# A nanobody against an XRE family transcriptional regulator

The target, a regulator from Comamonas terrigena: MAAVPKVKPNPEVVLSKATLNAAMQLGLNNAELAKVLGISEPSISRIASGSRHIDPHSREGQTALILVRIFRALDLLVGGDSSARNAWMTSHNKVIASVPKAAIQTVPGLVHTIDYLDGMKGAA

The starting nanobody: QVQLQESGGGVVGPGGSLRLACAFSGRTSRLVEEAWFRQTPGEERDFVAAIIVFGDDTSYGDFVEGRFTITRDNAKNTVNLQMNFLKPEDTADYYCAAGDSFSRLDSYAYWGQGTQVTVSS

Predicted structure:
């Protein structure tokens, strides 16, 4: 490493903020986000208020990481168009064999969704 | 596989401004942090600025003293460094960098080739 970065941000705080933003942008309510992460709705409320943070090494942290990647991949695909993003999340997808918003509420569906989106970007 | 390409370097007089851009391509959905560094001959790279993808968390090296601003254009998938009030001490090769781990923030796996900024009287 040629330089010492000035800031060492807290990974739990950063992941928590990224996760809440991804959920909002993907149109997930608290009940849906709770199902994605495999935690309770009160836990989502504590994360939203800042009284709890998501540990990147935990099970819910691993699913949160995938959710953030799904949002990023989809947003890049639609060029930041929020209407197109919402339509994709709520429309039946033949390859996923489900509505993506519902599919991501299970671990197999969450993983399948990010694999699908990464495949659409192609190798680069 | 993520590719980074800097642009916007050049020669400017003291007090002038330049805007650097870093374009990201490839599998960029996994990026979580993007940054600028600079290097002068015979010295270590210095941290200039960083931004967390999503949100508005930014950080700057002490020498910036409010003169530079890092921003991200999500639609163009670029990160920009607006440099104002440039000094001869800002002369350096400027590199963009990116990391792909929330668990290892400030750890950058991907680097650009650099763009030269020269501030001369």
């Amino acid at each position: 490493m040629a330089a010492v970065p000035k800031v060492k941000p807290n990974p739990e705080v950063v992941l928590s903020k990224a996760t809440l933003n991804a959920a909002m942008q993907l149109g997930l309510n608290n009940a849906e986000l709770a199902k994605v992460l495999g935690i309770s709705e009160p836990s989502i409320s504590r994360i939203a208020s800042g009284s709890r943070h998501i540990d990147p090494h935990s099970r819910e942290g691993q699913t949160a990481l995938i959710l953030v990647r799904i949002f990023r991949a989809l947003d890049l695909l639609v060029g930041g168009d929020s209407s197109a993003r919402n339509a994709w999340m709520t429309s039946h997808n033949k390859v996923i064999a489900s509505v993506p918003k519902a599919a991501i509420q299970t671990v197999p569906g969450l993983v399948h969704t990010i694999d699908y989106l990464d495949g659409m970007k192609g190798a680069a | 596989q993520v590719q980074l390409q800097e642009s916007g370097g050049g020669v400017v007089g003291p007090g002038g401004s330049l805007r650097l851009a870093c374009a990201f391509s490839g599998r960029t959905s996994r990026l979580v942090e993007e940054a600028w560094f600079r290097q002068t001959p015979g010295e270590e790279r210095d941290f200039v600025a960083a931004i967390i993808v999503f949100g508005d968390d930014t950080s700057y090296g002490d020498f910036v003293e409010g003169r530079f601003t890092i921003t991200r254009d999500n639609a163009k998938n670029t990160v920009n460094l607006q440099m104002n009030f440039l000094k001869p001490e800002d002369t350096a090769d400027y590199y963009c960098a990116a990391g792909d781990s929330f668990s290892r923030l400030d750890s950058y796996a991907y680097w650009g080739q650099g763009t030269q900024v020269t501030v001369s009287s």

The site joins the target's N-terminal loop and the loop bearing H57 to a helical surface. There, nonpolar target residues V14, L15, A18, L65 and V68 lie alongside charged K17, R69, R72 and D118.

The starting nanobody covers the nonpolar patch with F54 from CDR2 and F102 and L105 from CDR3. Its S29 hydrogen-bonds to target D118, and its D57 forms a salt bridge with target K17. Residues belong to the nanobody unless marked as the target's, and numbering is sequential, not an antibody scheme.

All structures and binding changes here reflect a model's computed view of each interface, not measurement. Each variant is compared with the parent, the best design so far, and its substitutions are kept only if it ranks higher.

## 1. V53→K and D106→S

With V53→K in CDR2 and D106→S in CDR3, predicted affinity falls. V53 rests against target R72, while D106 only grazes target M1 and K8. The variant has no reliable pose. A lysine beside the arginine could be repelled, but the two effects cannot be separated.

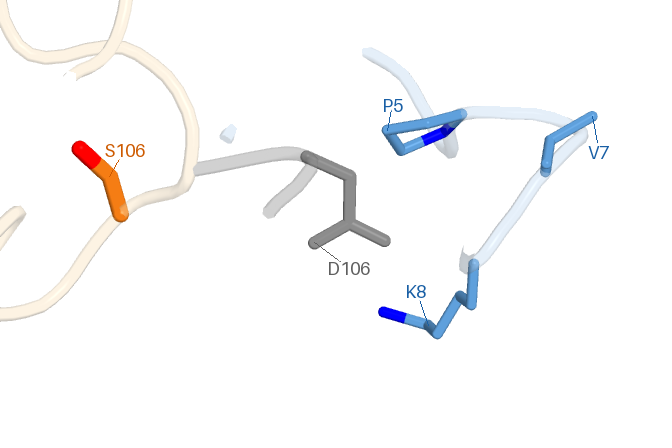
D106→S overlaid on the parent's pose near target P5, V7 and K8, with the old side chain gray, the new one orange and target residues blue. Each close-up shows one of several predicted models, with close polar atoms joined by dashes; only those that persist from model to model count as bonds in the text.

## 2. S29→Y and S103→V

Combining S29→Y in CDR1 with S103→V in CDR3 is expected to enhance affinity greatly. Tyrosine keeps the serine's hydrogen bond to target D118 and its packing against target R72 and A73, and adds packing against target R69 and D118. V103 settles on target H57, which serine only brushed. Elsewhere, a backbone hydrogen bond between D100 and target R69 appears, and one between T28 and target R72 disappears.

Both larger side chains plausibly fill space the serines left empty, though neither is tested alone. This variant becomes the parent.

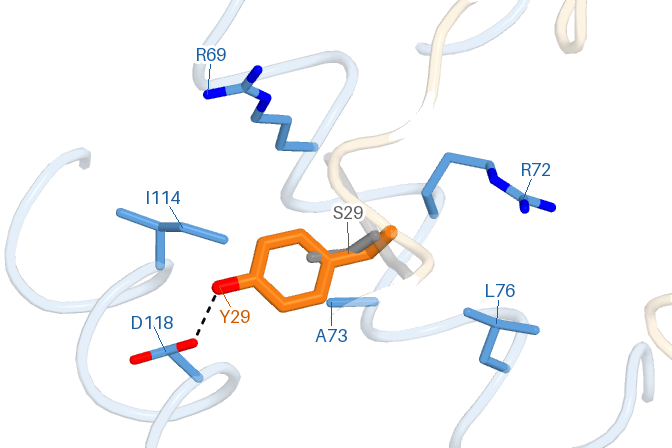
S29→Y among target R69, R72, A73, L76, I114 and D118.

## 3. A50→K and D106→I

The variant carrying A50→K and D106→I ranks far lower. A50, in CDR2, has no lasting target contact, and D106 lightly touches target P5 and V7. These sparse contacts do not explain the loss, and the variant cannot be placed with confidence.

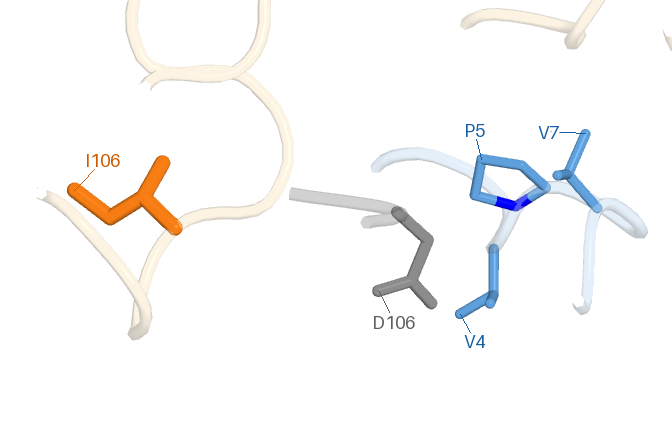
D106→I overlaid on the parent's pose near target V4, P5 and V7.

## 4. G26→A and F102→Y

Together, G26→A and F102→Y are predicted to be severely damaging. G26, in CDR1, merely skims target K121, whereas F102 sits against target V14, L15, A18 and L65. Burying a hydroxyl among these nonpolar groups is a likely cost, although the new pose is uncertain and the alanine may contribute.

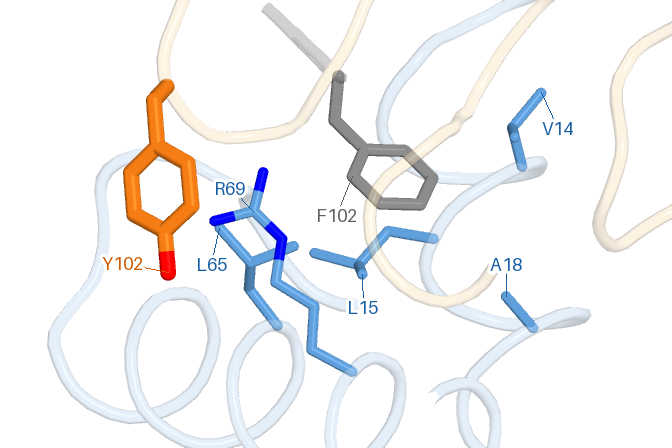
F102→Y overlaid on the parent's pose near target V14, L15, A18, L65 and R69.

## 5. Y29→R and S59→G

Predicted affinity falls steeply with Y29→R and S59→G. In the parent, Y29 lies against target R69 and R72, and S59 in CDR2 touches target V7. Arginine might pair with target D118, but would bring positive charge beside those arginines, while glycine removes a packing side chain. No dependable pose emerges to distinguish these explanations.

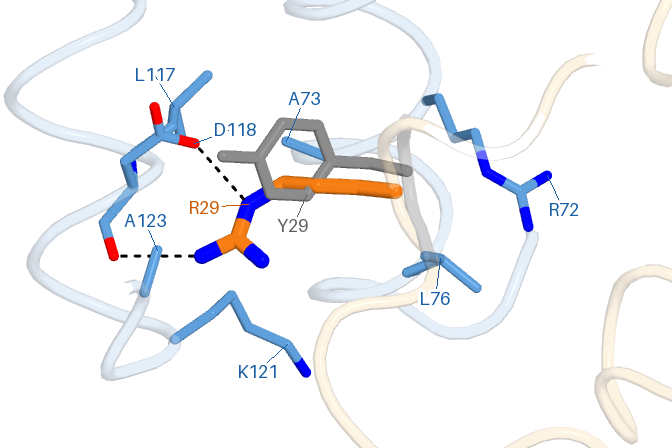
Y29→R with target R72, A73, L76, D118 and K121.

## 6. Y29→H and F54→I

The pairing of Y29→H with F54→I comes out far behind. Histidine is shorter than tyrosine and may not reach target D118. Isoleucine lacks the flat ring that F54 lays against target A18, V68 and R72. Either loss could matter, and the variant's own contacts remain unresolved.

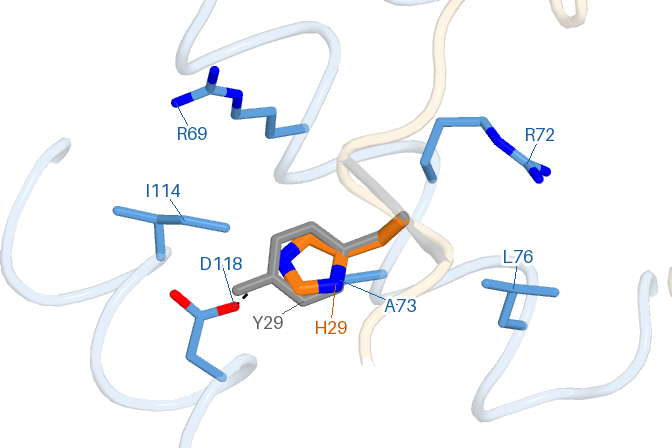
Y29→H with target R69, R72, A73 and D118.

## 7. Y29→F and D100→G

Introducing Y29→F and D100→G is expected to reduce affinity sharply. Phenylalanine lacks the hydroxyl that bonds to target D118. D100 has a backbone hydrogen bond with target R69, and glycine could loosen this part of CDR3. Without a trustworthy pose, both remain inferences.

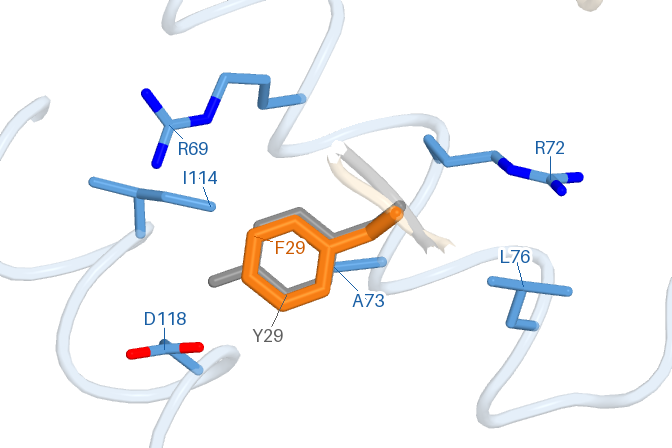
Y29→F with target R69, R72, A73 and D118.

## 8. V103→S and S107→R

With V103→S and S107→R, both in CDR3, the design ranks much lower. The restored serine loses contact with target H57. Position 107, previously without a steady partner, now touches target P11 and hydrogen-bonds to the backbone of target P9.

The nanobody shifts, gaining contacts that include a salt bridge from E34 to target R72, but L105 leaves target P11 and V14. The new interactions apparently cannot repay the lost packing.

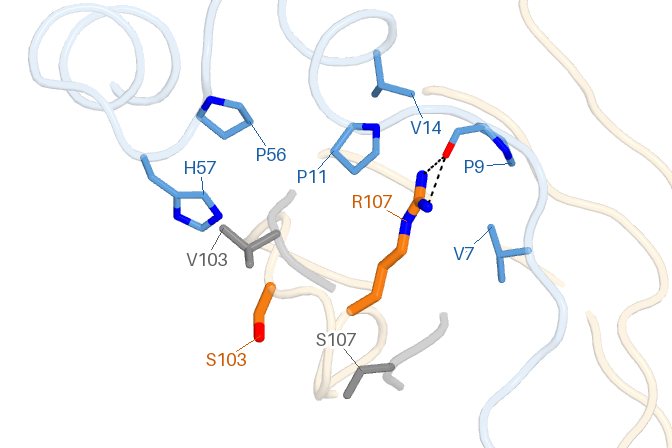
V103→S and S107→R with target P9, P11, V14 and H57.

## 9. L105→P

On its own, L105→P lowers predicted affinity. Leucine spans target P9, P11 and V14, whereas proline touches only target K8. New contacts from D57 to target P9 and from F102 to target P56 do not compensate. Proline probably lacks the reach to cover this nonpolar surface, and may also constrain the loop.

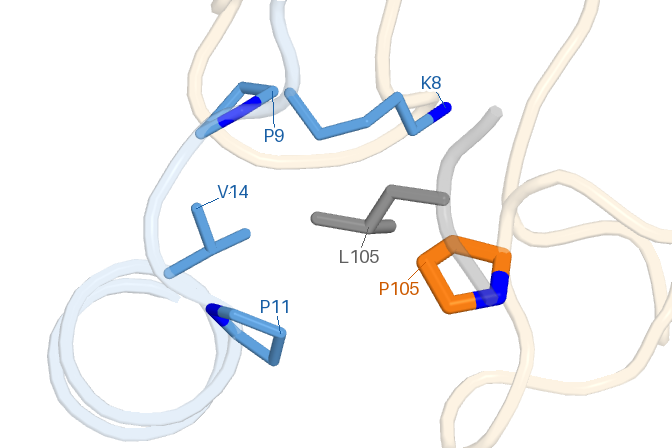
L105→P beside target K8, P9, P11 and V14.

## 10. R30→K

The CDR1 substitution R30→K is predicted to be advantageous. R30 presses against target R69, bringing two positive charges close together. Lysine keeps the packing without that close approach of charges, so it probably eases repulsion despite being positive itself. K30 is carried forward.

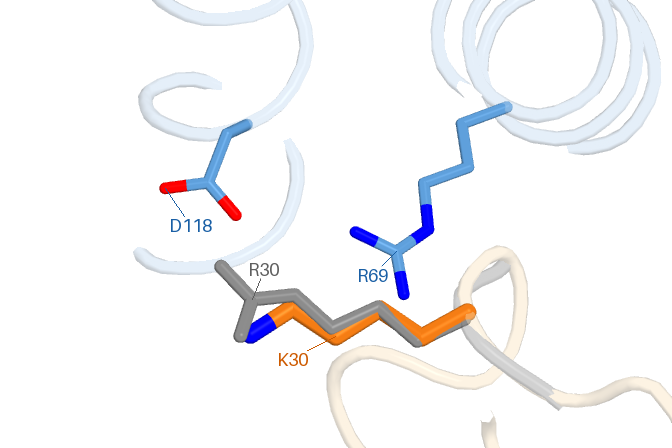
R30→K beside target R69 and D118.

## 11. D57→L and L105→T

A variant with D57→L and L105→T comes out far behind in the prediction. Leucine at CDR2 position 57 cannot form the salt bridge with target K17. Threonine offers target P9, P11 and V14 a smaller, more polar side chain than L105. Either could be costly, but the pose is too uncertain to tell.

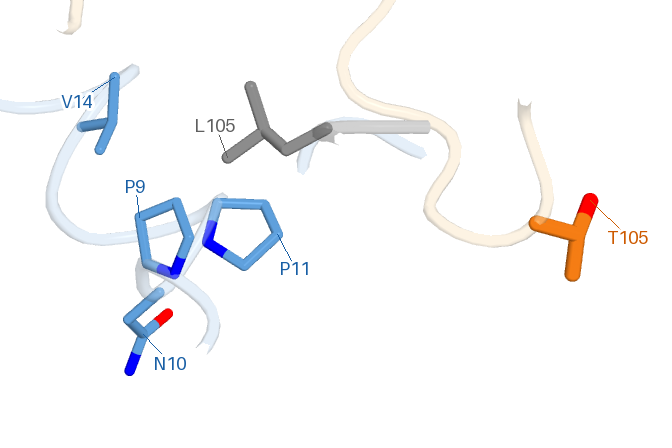
L105→T overlaid on the parent's pose near target P9, N10, P11 and V14.

## 12. Y29→F and L31→T

Predicted affinity drops heavily when Y29→F accompanies L31→T in CDR1. The ring still meets target R72, A73, I114 and D118, but loses the hydrogen bond to D118 and its contacts with target R69 and K121. K30 also leaves target R69.

Both new residues hydrogen-bond to target R72, whereas L31 had no steady contact, yet these gains do not suffice. With variant 7, this suggests that the tyrosine hydroxyl matters, although neither variant isolates it.

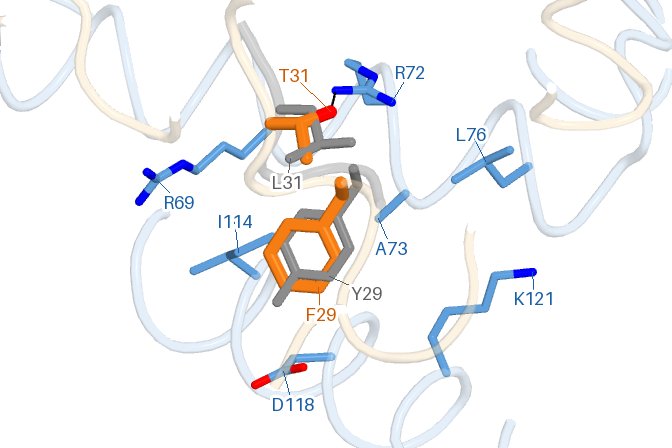
Y29→F and L31→T with target R69, R72, A73, I114, D118 and K121.

## 13. F54→G

F54→G alone is predicted to be highly damaging. Packing against target A18, V68 and R72 vanishes, leaving a backbone hydrogen bond to target N21. The ring appears to be an anchor whose buried surface this polar contact cannot replace.

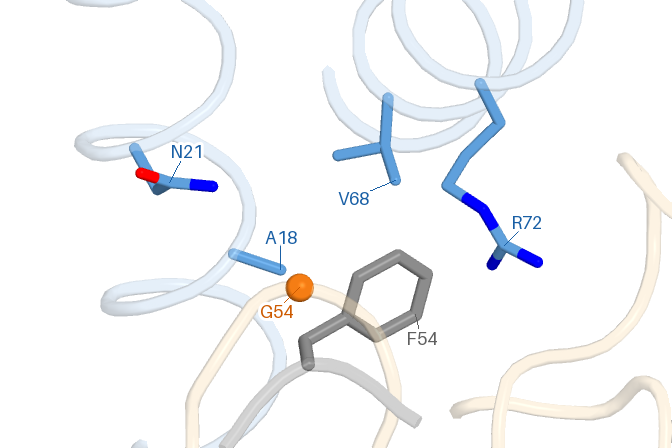
F54→G with target A18, N21, V68 and R72.

## 14. R27→N and L105→P

The combination of R27→N and L105→P ranks far below the parent. R27, in CDR1, forms a salt bridge with target D118 that neutral asparagine cannot reproduce. Proline was already unfavorable in variant 9, so losing the bridge may add to that cost, though no clear pose supports this reading.

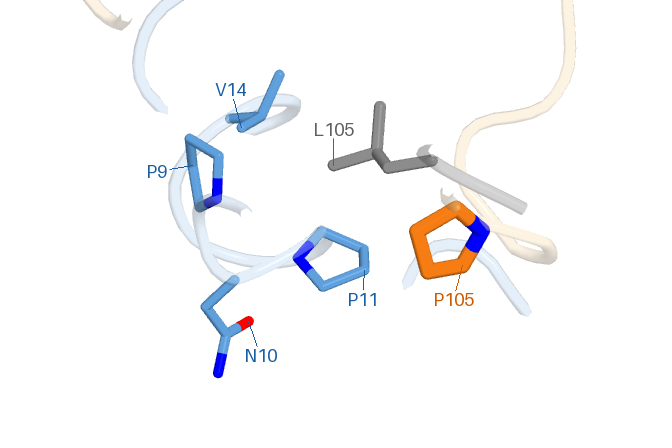
L105→P beside target P9, N10, P11 and V14.

## 15. S107→R

By itself, S107→R is expected to reduce affinity greatly. Where serine had no steady contact, arginine lies against the like-charged target K8. The pose shifts: L31 gains a backbone hydrogen bond with target R72, but Y29 and K30 leave target R69, and F102 leaves target A18. As in variant 8, arginine here seems to disturb packing elsewhere.

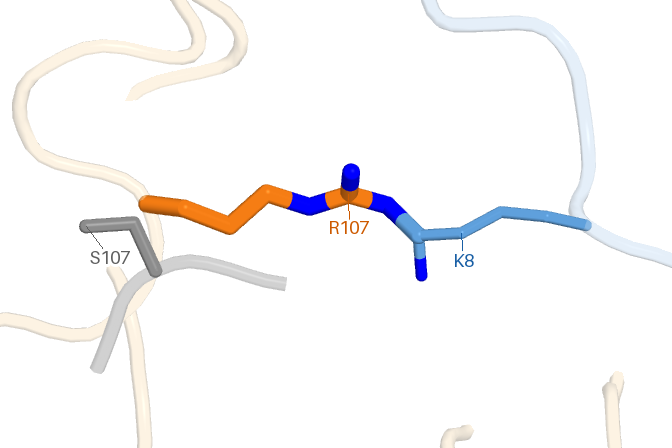
S107→R beside target K8.

## 16. L105→I

With L105→I, the design comes out behind. Isoleucine touches the same target residues, P9, P11 and V14, and D106 even gains a salt bridge with target K8. The contacts do not explain the decline; branching nearer the backbone may simply fit less well.

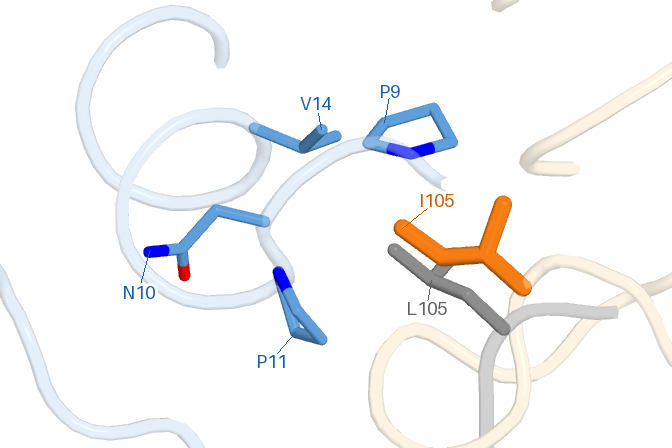
L105→I beside target P9, N10, P11 and V14.

## 17. E33→N and D106→R

Predicted affinity rises with E33→N in CDR1 and D106→R in CDR3. E33 only grazed target P9, and asparagine has no steady contact. D106 rested on target K8, while arginine extends along target P5, K8 and P9 and hydrogen-bonds to the P5 backbone. F47, S59 and F102 gain packing against target V4, V7 and V68, respectively.

These gains appear to outweigh both the like charge of target K8 and the loss of the salt bridge between D57 and target K17. Removing the charge of E33 may also help, and both substitutions are kept.

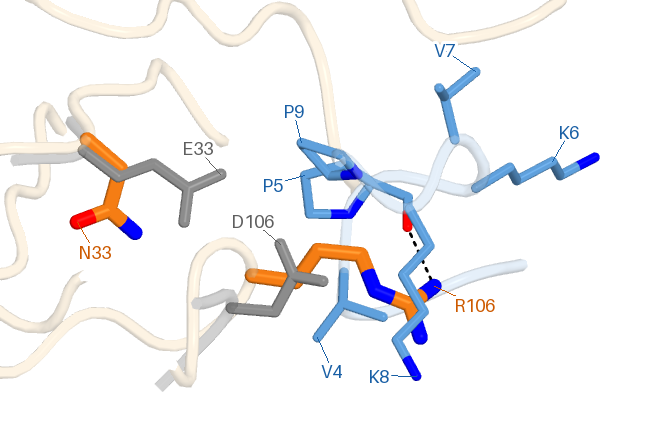
D106→R and E33→N with target V4, P5, K6, V7, K8 and P9.

## The resulting design and the target's preferences

The best design overall is variant 17: QVQLQESGGGVVGPGGSLRLACAFSGRTYKLVNEAWFRQTPGEERDFVAAIIVFGDDTSYGDFVEGRFTITRDNAKNTVNLQMNFLKPEDTADYYCAAGDSFVRLRSYAYWGQGTQVTVSS

It carries S29→Y, R30→K, E33→N, S103→V and D106→R, ranks far above the start, and has a confidently predicted interface.

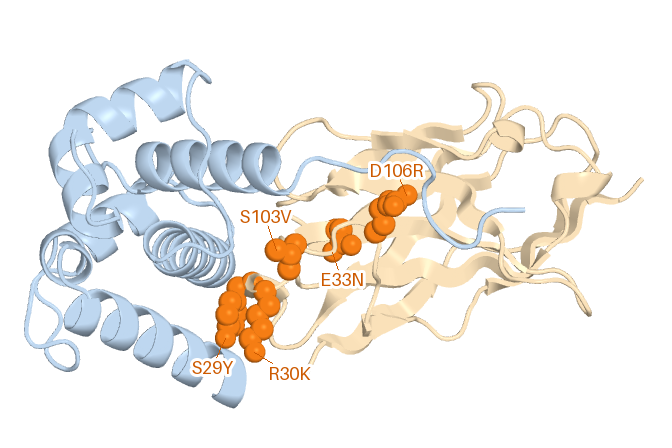
The final complex, with the target pale blue, the nanobody pale orange and side chains that differ from the start as orange spheres.

The predictions favor a closely fitted nonpolar core: F54 against target A18, V68 and R72; F102 against target V14, L15, A18, L65 and V68; and L105 across target P9, P11 and V14. Single substitutions support the roles of F54 and L105, where even isoleucine falls short.

Around this core, they favor tyrosine at 29, combining broad packing with a hydrogen bond to target D118, which also pairs with R27. Lysine is preferred to arginine at 30, beside target R69. Valine at 103 on target H57 and arginine at 106 along the target's N-terminal loop also appear helpful, although the evidence for positions 27, 29, 102, 103 and 106 comes only from paired substitutions.

The predictions argue against removing the ring at 54, reshaping L105 or placing arginine at 107, and less directly against replacing Y29 or adding a hydroxyl at 102. Charge alone is a poor guide, since arginine approaches target K8 from both 106 and 107 with opposite outcomes. On this target, new polar contacts are most promising when the existing packing survives.